# Mutations in a helical minibinder for BglII

The binder covers a surface of the restriction endonuclease BglII made of helices and neighboring loops, where exposed leucines and a proline lie beside charged side chains.

Target sequence: MAGLDAVSINLWPSFVEKVQDVVRAGLERLAVDAGKNGFGACCENDLNRELFFRMRRIAANRHKLLLSLSPCPALCREHTWNLVPVNEANNQPSPDDPERTPRENKRPDFQWSFQDDQAVDLDRATRTYVVECKRLGQAIGTWIFNMNYVAQGVRRYIDKSHLYGKDDIGGCMIGYIQSMDVETIWTEVDQQLNMAGYERLPKPSPFPGSSVLHFASHDLTRLDSSSPFQLNHVWVDLR

The starting design is an 80-residue minibinder that meets this surface with two helices: SEEKREMEAFLDAARANFLRVIRAARAEVRRLRARAARAGGDAGERRVRRLDAELDELDSLERQFMKNYRQTKAKVRAMP

Computed backbone of the complex, before any changes:
């Protein structure tokens, strides 16, 4: 159908947008439930698990609704996309290559895979969107959360040993705010970015219609992969 | 319920996106139709008829989507 073919152009950016919608909806639900059930101060792994369950449920519900809306499966390819995240799955080395680079053994907190059925190069037929999560707030003993957000979060998108997001144009950092106000957190995170030589982050602003989400983005320079790389930051208020 | 409100908001967003796509597709078919009409001849007339059939199909798809949307939204609103 010529008219519909003309408007269906960029599948990967559309997939990423839908992933970002699932992430935001999951974080909204997480904040509500953390307040209601008192788990906002939990460790990173517990918060990641709670977020995973909420994103999985949201993705499943939305898929069911989209199937109910679709007048024709061929017309609504986006309705068939699997938006359920993979939570800290091992990058399984191929049976023939257990000694491949350390990058293949890294485990981002969440990832979504998109199979590009129009790819000519089969080694580039699968694209991934990576999300890394860190806690934000006042240091607890030797754990300096706002520094670790950069040193053990943002850096993983730039560092050669991790290089999260590899050939793709963007990724996402999630910040779980457990204490401090947003401006104080931002000042400390941005100072750590500057000290590391990374691009500065504008002060996160509230998402429209949200009382708990703040967002900002910056473009990272990556010498060994796609550049600029848009890194989105989504901070959820769990205080 | 917050889940019910989220599902309704998602349905409304899905409707808005579908209507935007359908309207853009209809506009493109109309542009192609005008070009075929200007070219004229037997080939131009065959292309115009084919493009008119596409417009009818787009209208049918929109009607079916809107029927599905109304039914689905009613089911969500009836949830406890």
């Amino acid at each position: 159908m010529a008219g519909l073919d003309a408007v269906s152009i960029n599948l990967w950016p559309s997939f990423v947008e839908k992933v970002q919608d699932v992430v935001r909806a999951g974080l909204e639900r997480l904040a509500v439930d953390a307040g209601k059930n008192g788990f906002g101060a939990c460790c990173e792994n517990d918060l990641n698990r709670e977020l995973f369950f909420r994103m999985r449920r949201i993705a499943a519900n939305r898929h069911k609704l989209l199937l109910s809306l679709s007048p024709c499966p061929a017309l609504c390819r986006e309705h068939t996309w699997n938006l359920v995240p993979v939570n800290e799955a091992n990058n399984q080395p191929s049976p023939d290559d257990p000694e491949r680079t350390p990058r293949e053994n890294k485990r981002p907190d969440f990832q979504w895979s998109f199979q590009d059925d129009q790819a000519v190069d089969l080694d580039r037929a699968t694209r991934t969107y990576v999300v890394e999560c860190k806690r934000l707030g006042q240091a607890i003993g030797t754990w300096i959360f706002n520094m670790n957000y950069v040193a053990q979060g943002v850096r993983r998108y730039i560092d050669k040993s991790h290089l999260y997001g590899k050939d793709d144009i963007g990724g996402c950092m999630i910040g779980y705010i457990q204490s401090m106000d947003v401006e104080t957190i931002w000042t400390e995170v941005d100072q750590q970015l500057n000290m590391a030589g990374y691009e500065r982050l504008p002060k996160p602003s509230p998402f429209p219609g949200s009382s708990v989400l703040h967002f900002a983005s910056h473009d990272l320079t990556r010498l060994d992969s796609s550049s600029p790389f848009q890194l989105n930051h989504v901070w959820v208020d769990l205080r | 319920s917050e889940e019910k409100r989220e599902m309704e908001a998602f349905l409304d967003a899905a409707r808005a996106n579908f209507l935007r796509v359908i309207r853009a597709a209809r506009a493109e078919v109309r542009r192609l139709r005008a070009r075929a009409a200007r070219a004229g001849g037997d080939a131009g007339e065959r292309r115009v008829r084919r493009l008119d059939a596409e417009l009818d199909e787009l209208d049918s798809l929109e009607r079916q989507f809107m029927k599905n949307y109304r039914q689905t939204k009613a089911k969500v609103r009836a949830m406890p």

All structures and effects on binding are presumably reasonable estimates from structure prediction, not measurements. Each round mutates the parent sequence, the best design so far. Residues belong to the binder unless marked as the target's.

## Round 1: L11R

L11, in helix 1, rests against target L65 and L69. With arginine there, predicted affinity is essentially unchanged, and the parent stays. R11 keeps the L65 contact, perhaps through its aliphatic stem, while T72 gains contact with both leucines.

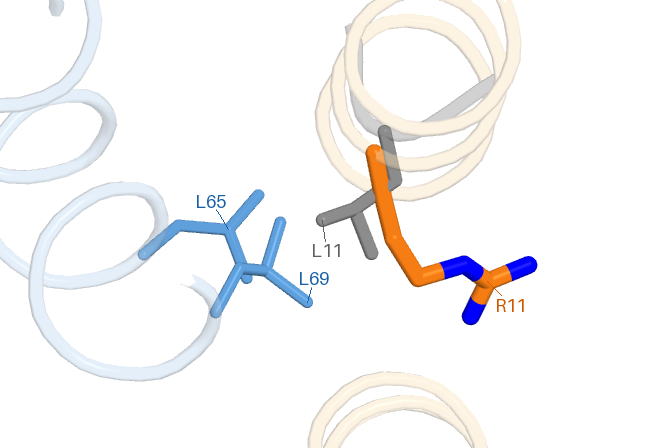
L11R near target L65 and L69, with the old side chain gray, the new one orange and target residues blue. In every panel, a dashed line is a polar contact in that particular model; the discussion ignores those that don't recur across predictions.

## Round 2: N68H

N68, in helix 2, touches target L69 and hydrogen-bonds to its backbone. Histidine comes out behind in the prediction and is dropped. It contacts target L69 and P71 without that bond, and L61 and F65 lose P71. The ring probably fits less well than the small amide.

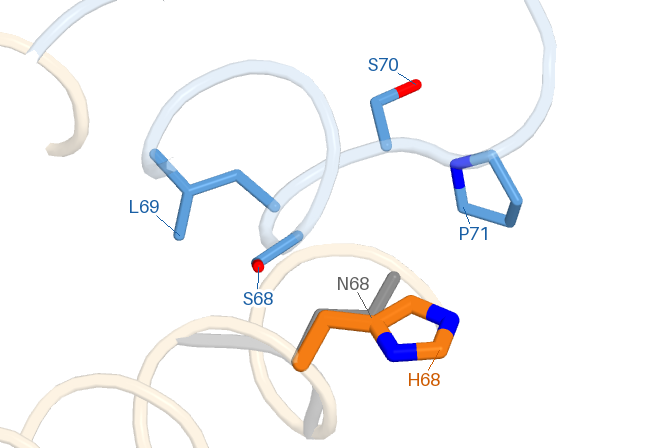
N68H beside target S68, L69, S70 and P71.

## Round 3: E3K and F10L

In helix 1, E3 pairs with target R57 and hydrogen-bonds to target N61, while F10 covers target R62, L65 and L66. The double mutant is far inferior by the score and is discarded. K3 finds no stable partner, and L10 misses target L65. Charge reversal, the smaller side chain or both could be responsible.

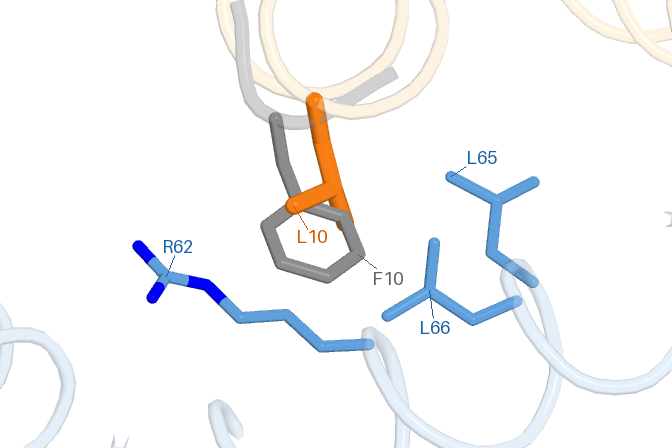
F10L with target R62, L65 and L66.

## Round 4: A14D and L32F

Both sites lie in helix 1, where A14 grazes target L66 and L69 and L32 grazes target A2. Predicted affinity is higher, and this variant becomes the parent. D14 contacts target L69 and hydrogen-bonds to target H79, whereas F32 has no lasting contact. The new bond is a plausible cause, though this round cannot separate the mutations.

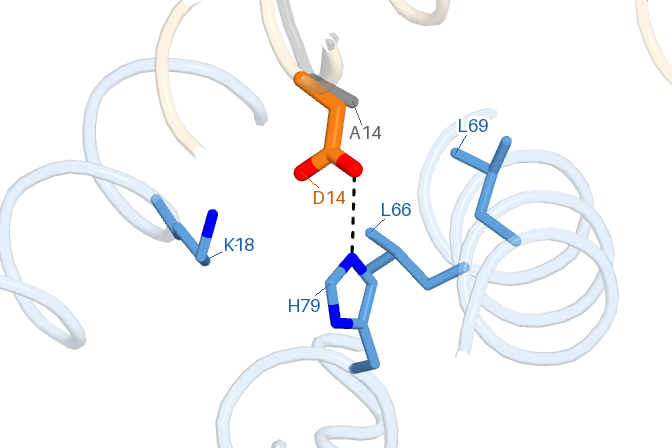
A14D among target K18, L66, L69 and H79.

## Round 5: N68W

N68 now hydrogen-bonds to the backbone of target L69 and S70. Tryptophan is computed to be strongly unfavorable and is rejected. The model cannot place this binder reliably, presumably because the bulky indole crowds the site and cannot reproduce the amide's bonds.

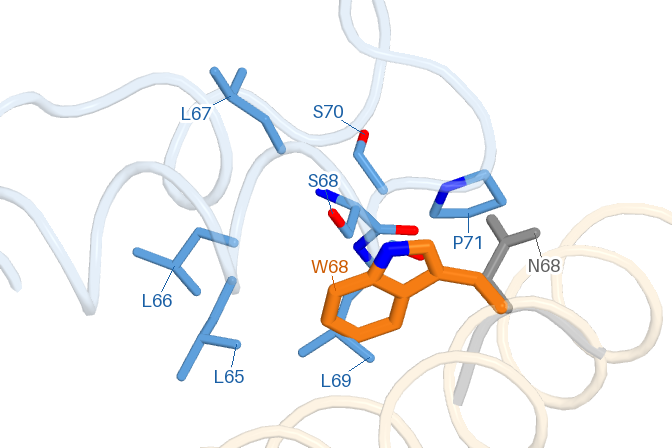
N68W laid onto the earlier pose, alongside target L65 through P71.

## Round 6: E6G

E6, in helix 1, forms a salt bridge with target R29. The glycine variant comes out ahead in the prediction and is carried forward. G6 only brushes target D21 and R62, but F10 gains target K18 and D21. Removing the side chain may let the helix settle more closely.

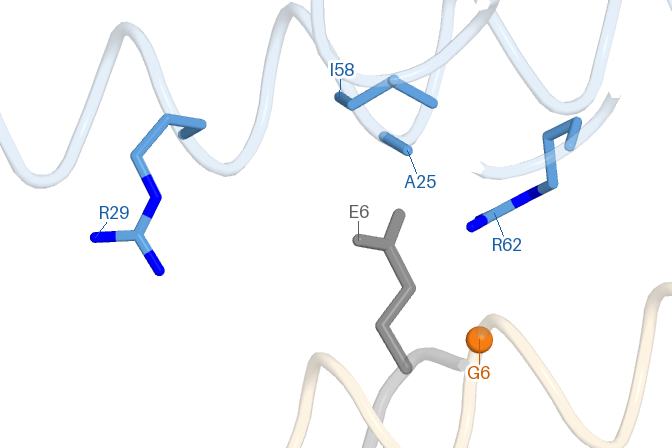
E6G near target A25, R29, I58 and R62.

## Round 7: Q71K

Q71, in helix 2, has no persistent target contact. Lysine makes no clear difference in the prediction, so the parent is retained. K71 also lacks a partner, as expected outside the interface.

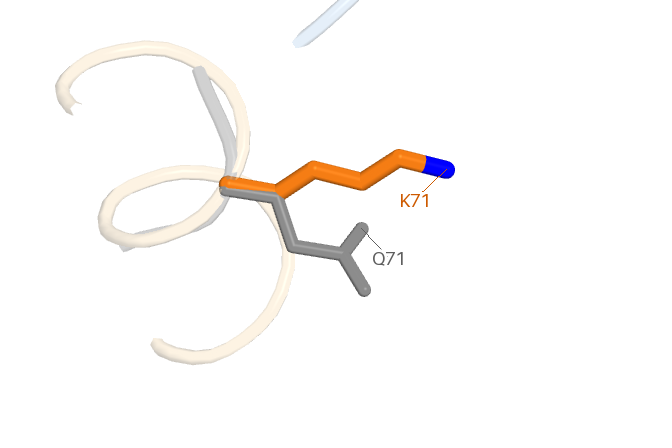
Q71K, with no target residue close enough to draw.

## Round 8: D14A

D14 now forms a salt bridge with target K18, hydrogen-bonds to target H79 and touches target L69. Restoring alanine leaves predicted affinity much lower, so aspartate stays. A14 makes only glancing contacts, and F18 and F65 both lose target H79. This single change isolates D14, which appears to anchor the region through its carboxylate.

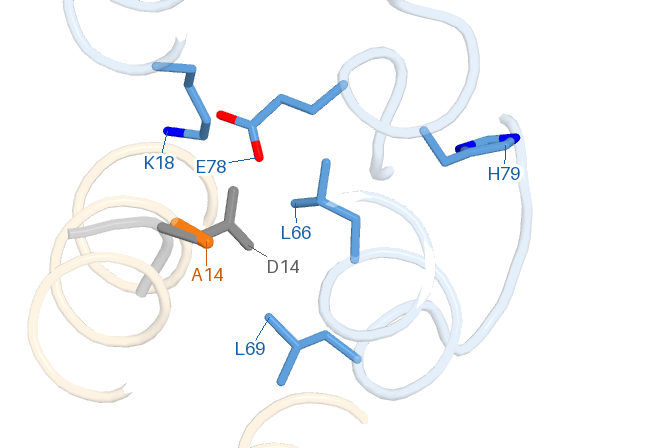
D14A amid target K18, L66, L69, E78 and H79.

## Round 9: L11M and D14S

L11 lies against target L65 and L69, and D14 links target K18 and H79. The variant falls far behind in the prediction and is set aside. M11 preserves both leucine contacts. S14 hydrogen-bonds to target K18 and E78 but gives up the salt bridge and the H79 bond. Given round 8, serine is the likelier culprit.

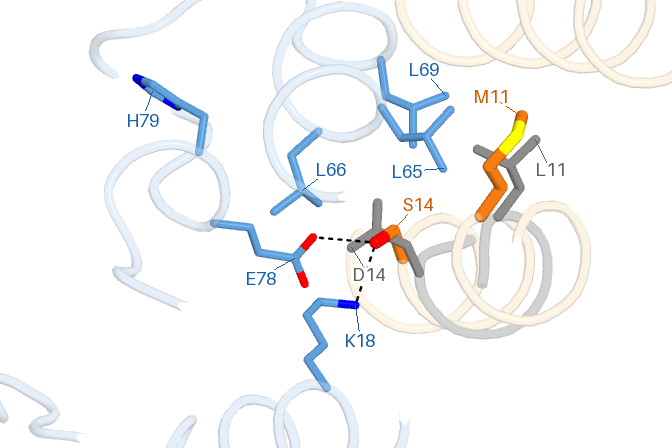
L11M and D14S with target K18, L65, L69, E78 and H79.

## Round 10: E2L, A9R, N17D and E57V

In helix 1, E2 sits near the like-charged target E28, A9 has no regular partner, and N17 hydrogen-bonds to target S14. In helix 2, E57 touches target M1. The combination is superior by the score and becomes the parent.

L2 rests against target E28 and R29, and R9 forms a salt bridge with that glutamate. D17 keeps the S14 bond and pairs with target K18, though it lies near target E17. V57 skims target L4 and L75. Better charge matching may explain the gain, but no mutation can be credited alone.

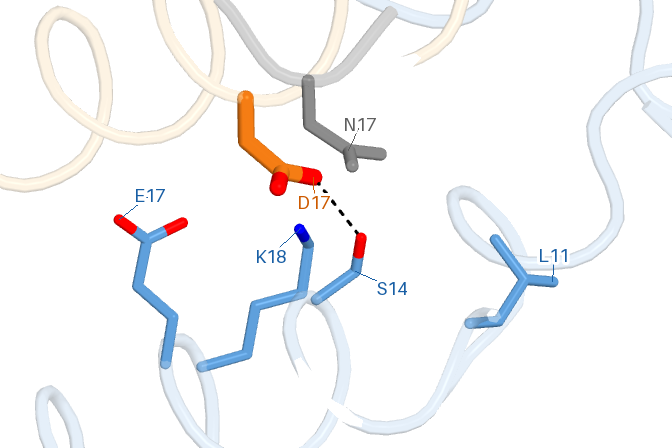
N17D near target L11, S14, E17 and K18.

## Round 11: R20D and L51M

R20, in helix 1, hydrogen-bonds to target S14, and L51, in helix 2, just reaches target A6. Predicted affinity holds about level, and the parent stays. D20 loses the bond while M51 contacts target A6 more fully. The effects may be small or may cancel.

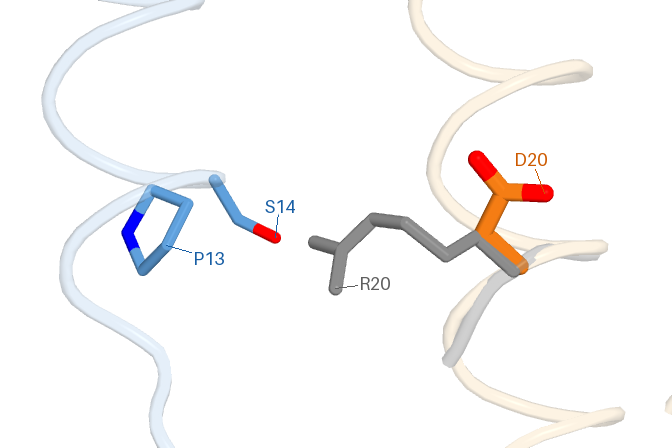
R20D beside target P13 and S14.

## Round 12: L58F and N68Q

In helix 2, L58 contacts target L4, and N68 binds the backbone of target L69 and S70. The pair is computed to be highly unfavorable and is dropped. F58 retains target L4, but Q68 touches target L69 and P71 without the backbone bonds, and F18 and L61 lose P71. Glutamine's extra length probably misplaces the amide, although F58 may contribute.

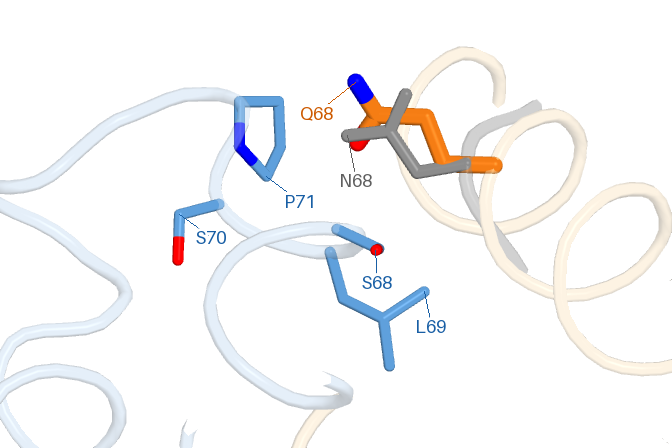
N68Q alongside target S68, L69, S70 and P71.

## Round 13: M7Q and D17A

M7, in helix 1, lies against target N61 and L65, while D17 engages target S14 and K18. The variant roughly ties in the prediction and is not adopted. Q7 keeps both contacts and adds a hydrogen bond to target N61. A17 loses its polar interactions but also the likely repulsion from target E17, so D17 may offer little net benefit.

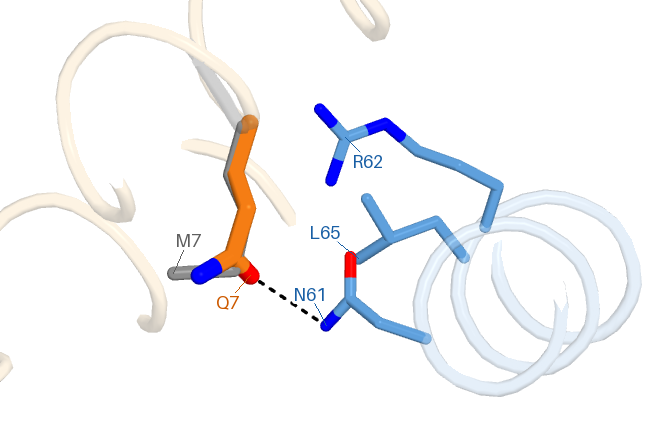
M7Q with target N61, R62 and L65.

## Round 14: F10R and N68D

F10 spans target K18, D21, R62, L65 and L66, and N68 holds its two backbone bonds. The variant is far inferior by the score and is rejected. No dependable binding arrangement emerges. Arginine would bring positive charge near target K18 and R62, and aspartate cannot donate hydrogen bonds as asparagine does, so either could be harmful.

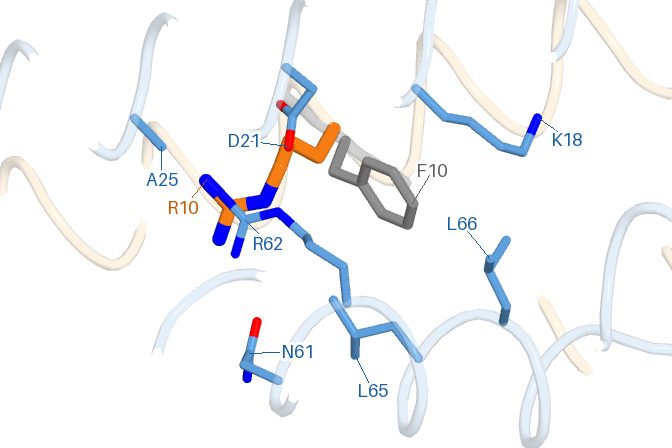
F10R laid onto the earlier pose, near target K18, D21, R62, L65 and L66.

## Round 15: L11T and L61D

L11 contacts target L65 and L69, and L61, in helix 2, contacts target P71 and L75. Predicted affinity is far lower, and the parent stands. The binder's placement becomes uncertain. Two nonpolar contacts are probably weakened at once, with aspartate especially costly to bury.

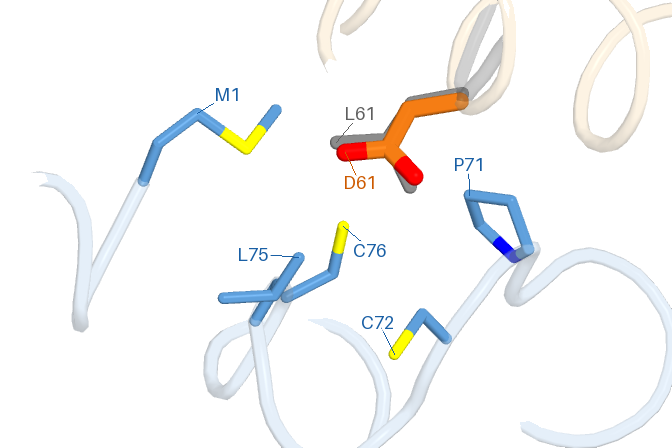
L61D laid onto the earlier pose, near target P71, C72, L75 and C76.

## Round 16: E3D and L11E

E3 now pairs with target R29, and L11 still meets target L65 and L69. This variant comes out far behind in the prediction and is discarded. The model yields no trustworthy complex. A carboxylate may suit the leucines less than arginine's long stem did, but the shortened D3 could also matter.

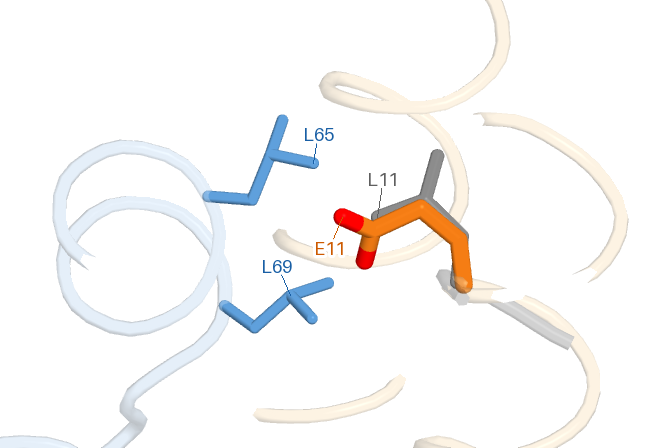
L11E laid onto the earlier pose, beside target L65 and L69.

## Round 17: L2F and L61F

L2 touches target E28 and R29, and L61 touches target P71 and L75. The two phenylalanines are computed to be unfavorable and are not kept. F2 reaches target R24 and the region around target F207, and F61 adds target C72. However, R9 loses its salt bridge and approaches the like-charged target R24, suggesting that the added bulk shifts the binder.

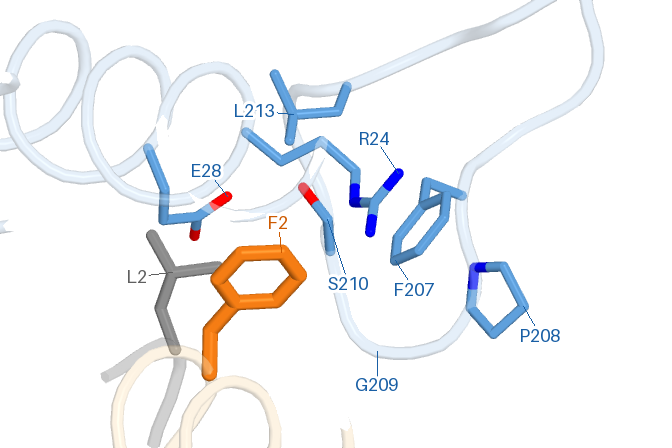
L2F near target R24, E28 and F207, with the old binder laid onto the new pose.

## The resulting design

The best design is that of round 10, which comes out far ahead of the start in the prediction and has a confidently modelled interface. It carries E2L, E6G, A9R, A14D, N17D, L32F and E57V.

Final sequence: SLEKRGMERFLDADRADFLRVIRAARAEVRRFRARAARAGGDAGERRVRRLDAELDVLDSLERQFMKNYRQTKAKVRAMP

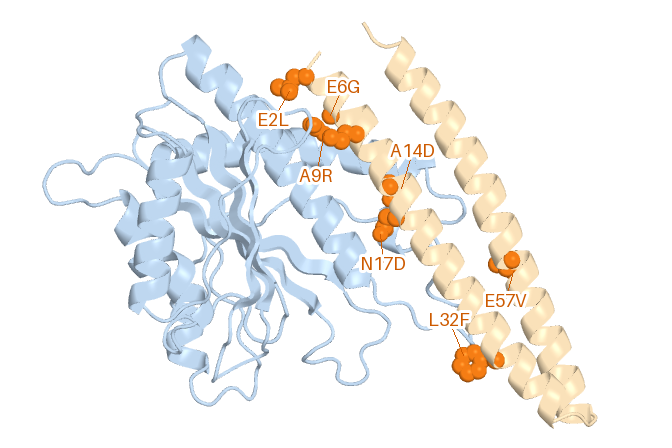
The final complex, with the target pale blue, the binder pale orange and side chains that differ from the start as orange spheres.

## What this target wants

The predictions favor a nonpolar core, with F10 and L11 over target L65, L66 and L69, and F18, L61 and F65 around target P71. Two polar positions have the clearest support: aspartate at 14, reaching target K18 and H79, and asparagine at 68, bonding to the backbone of target L69 and S70. Glycine is preferred to glutamate at 6. L2 and R9 appear to suit target E28, although they are only tested as part of a group.

Positions 7, 17, 20, 51 and 71 seem tolerant, and 11 accepts arginine. The predictions argue against replacing D14 with a small neutral residue or enlarging N68. Less certainly, since the evidence comes from paired mutations, they disfavor replacing F10, placing acids at 11 or 61, and adding aromatic bulk at 2 and 61.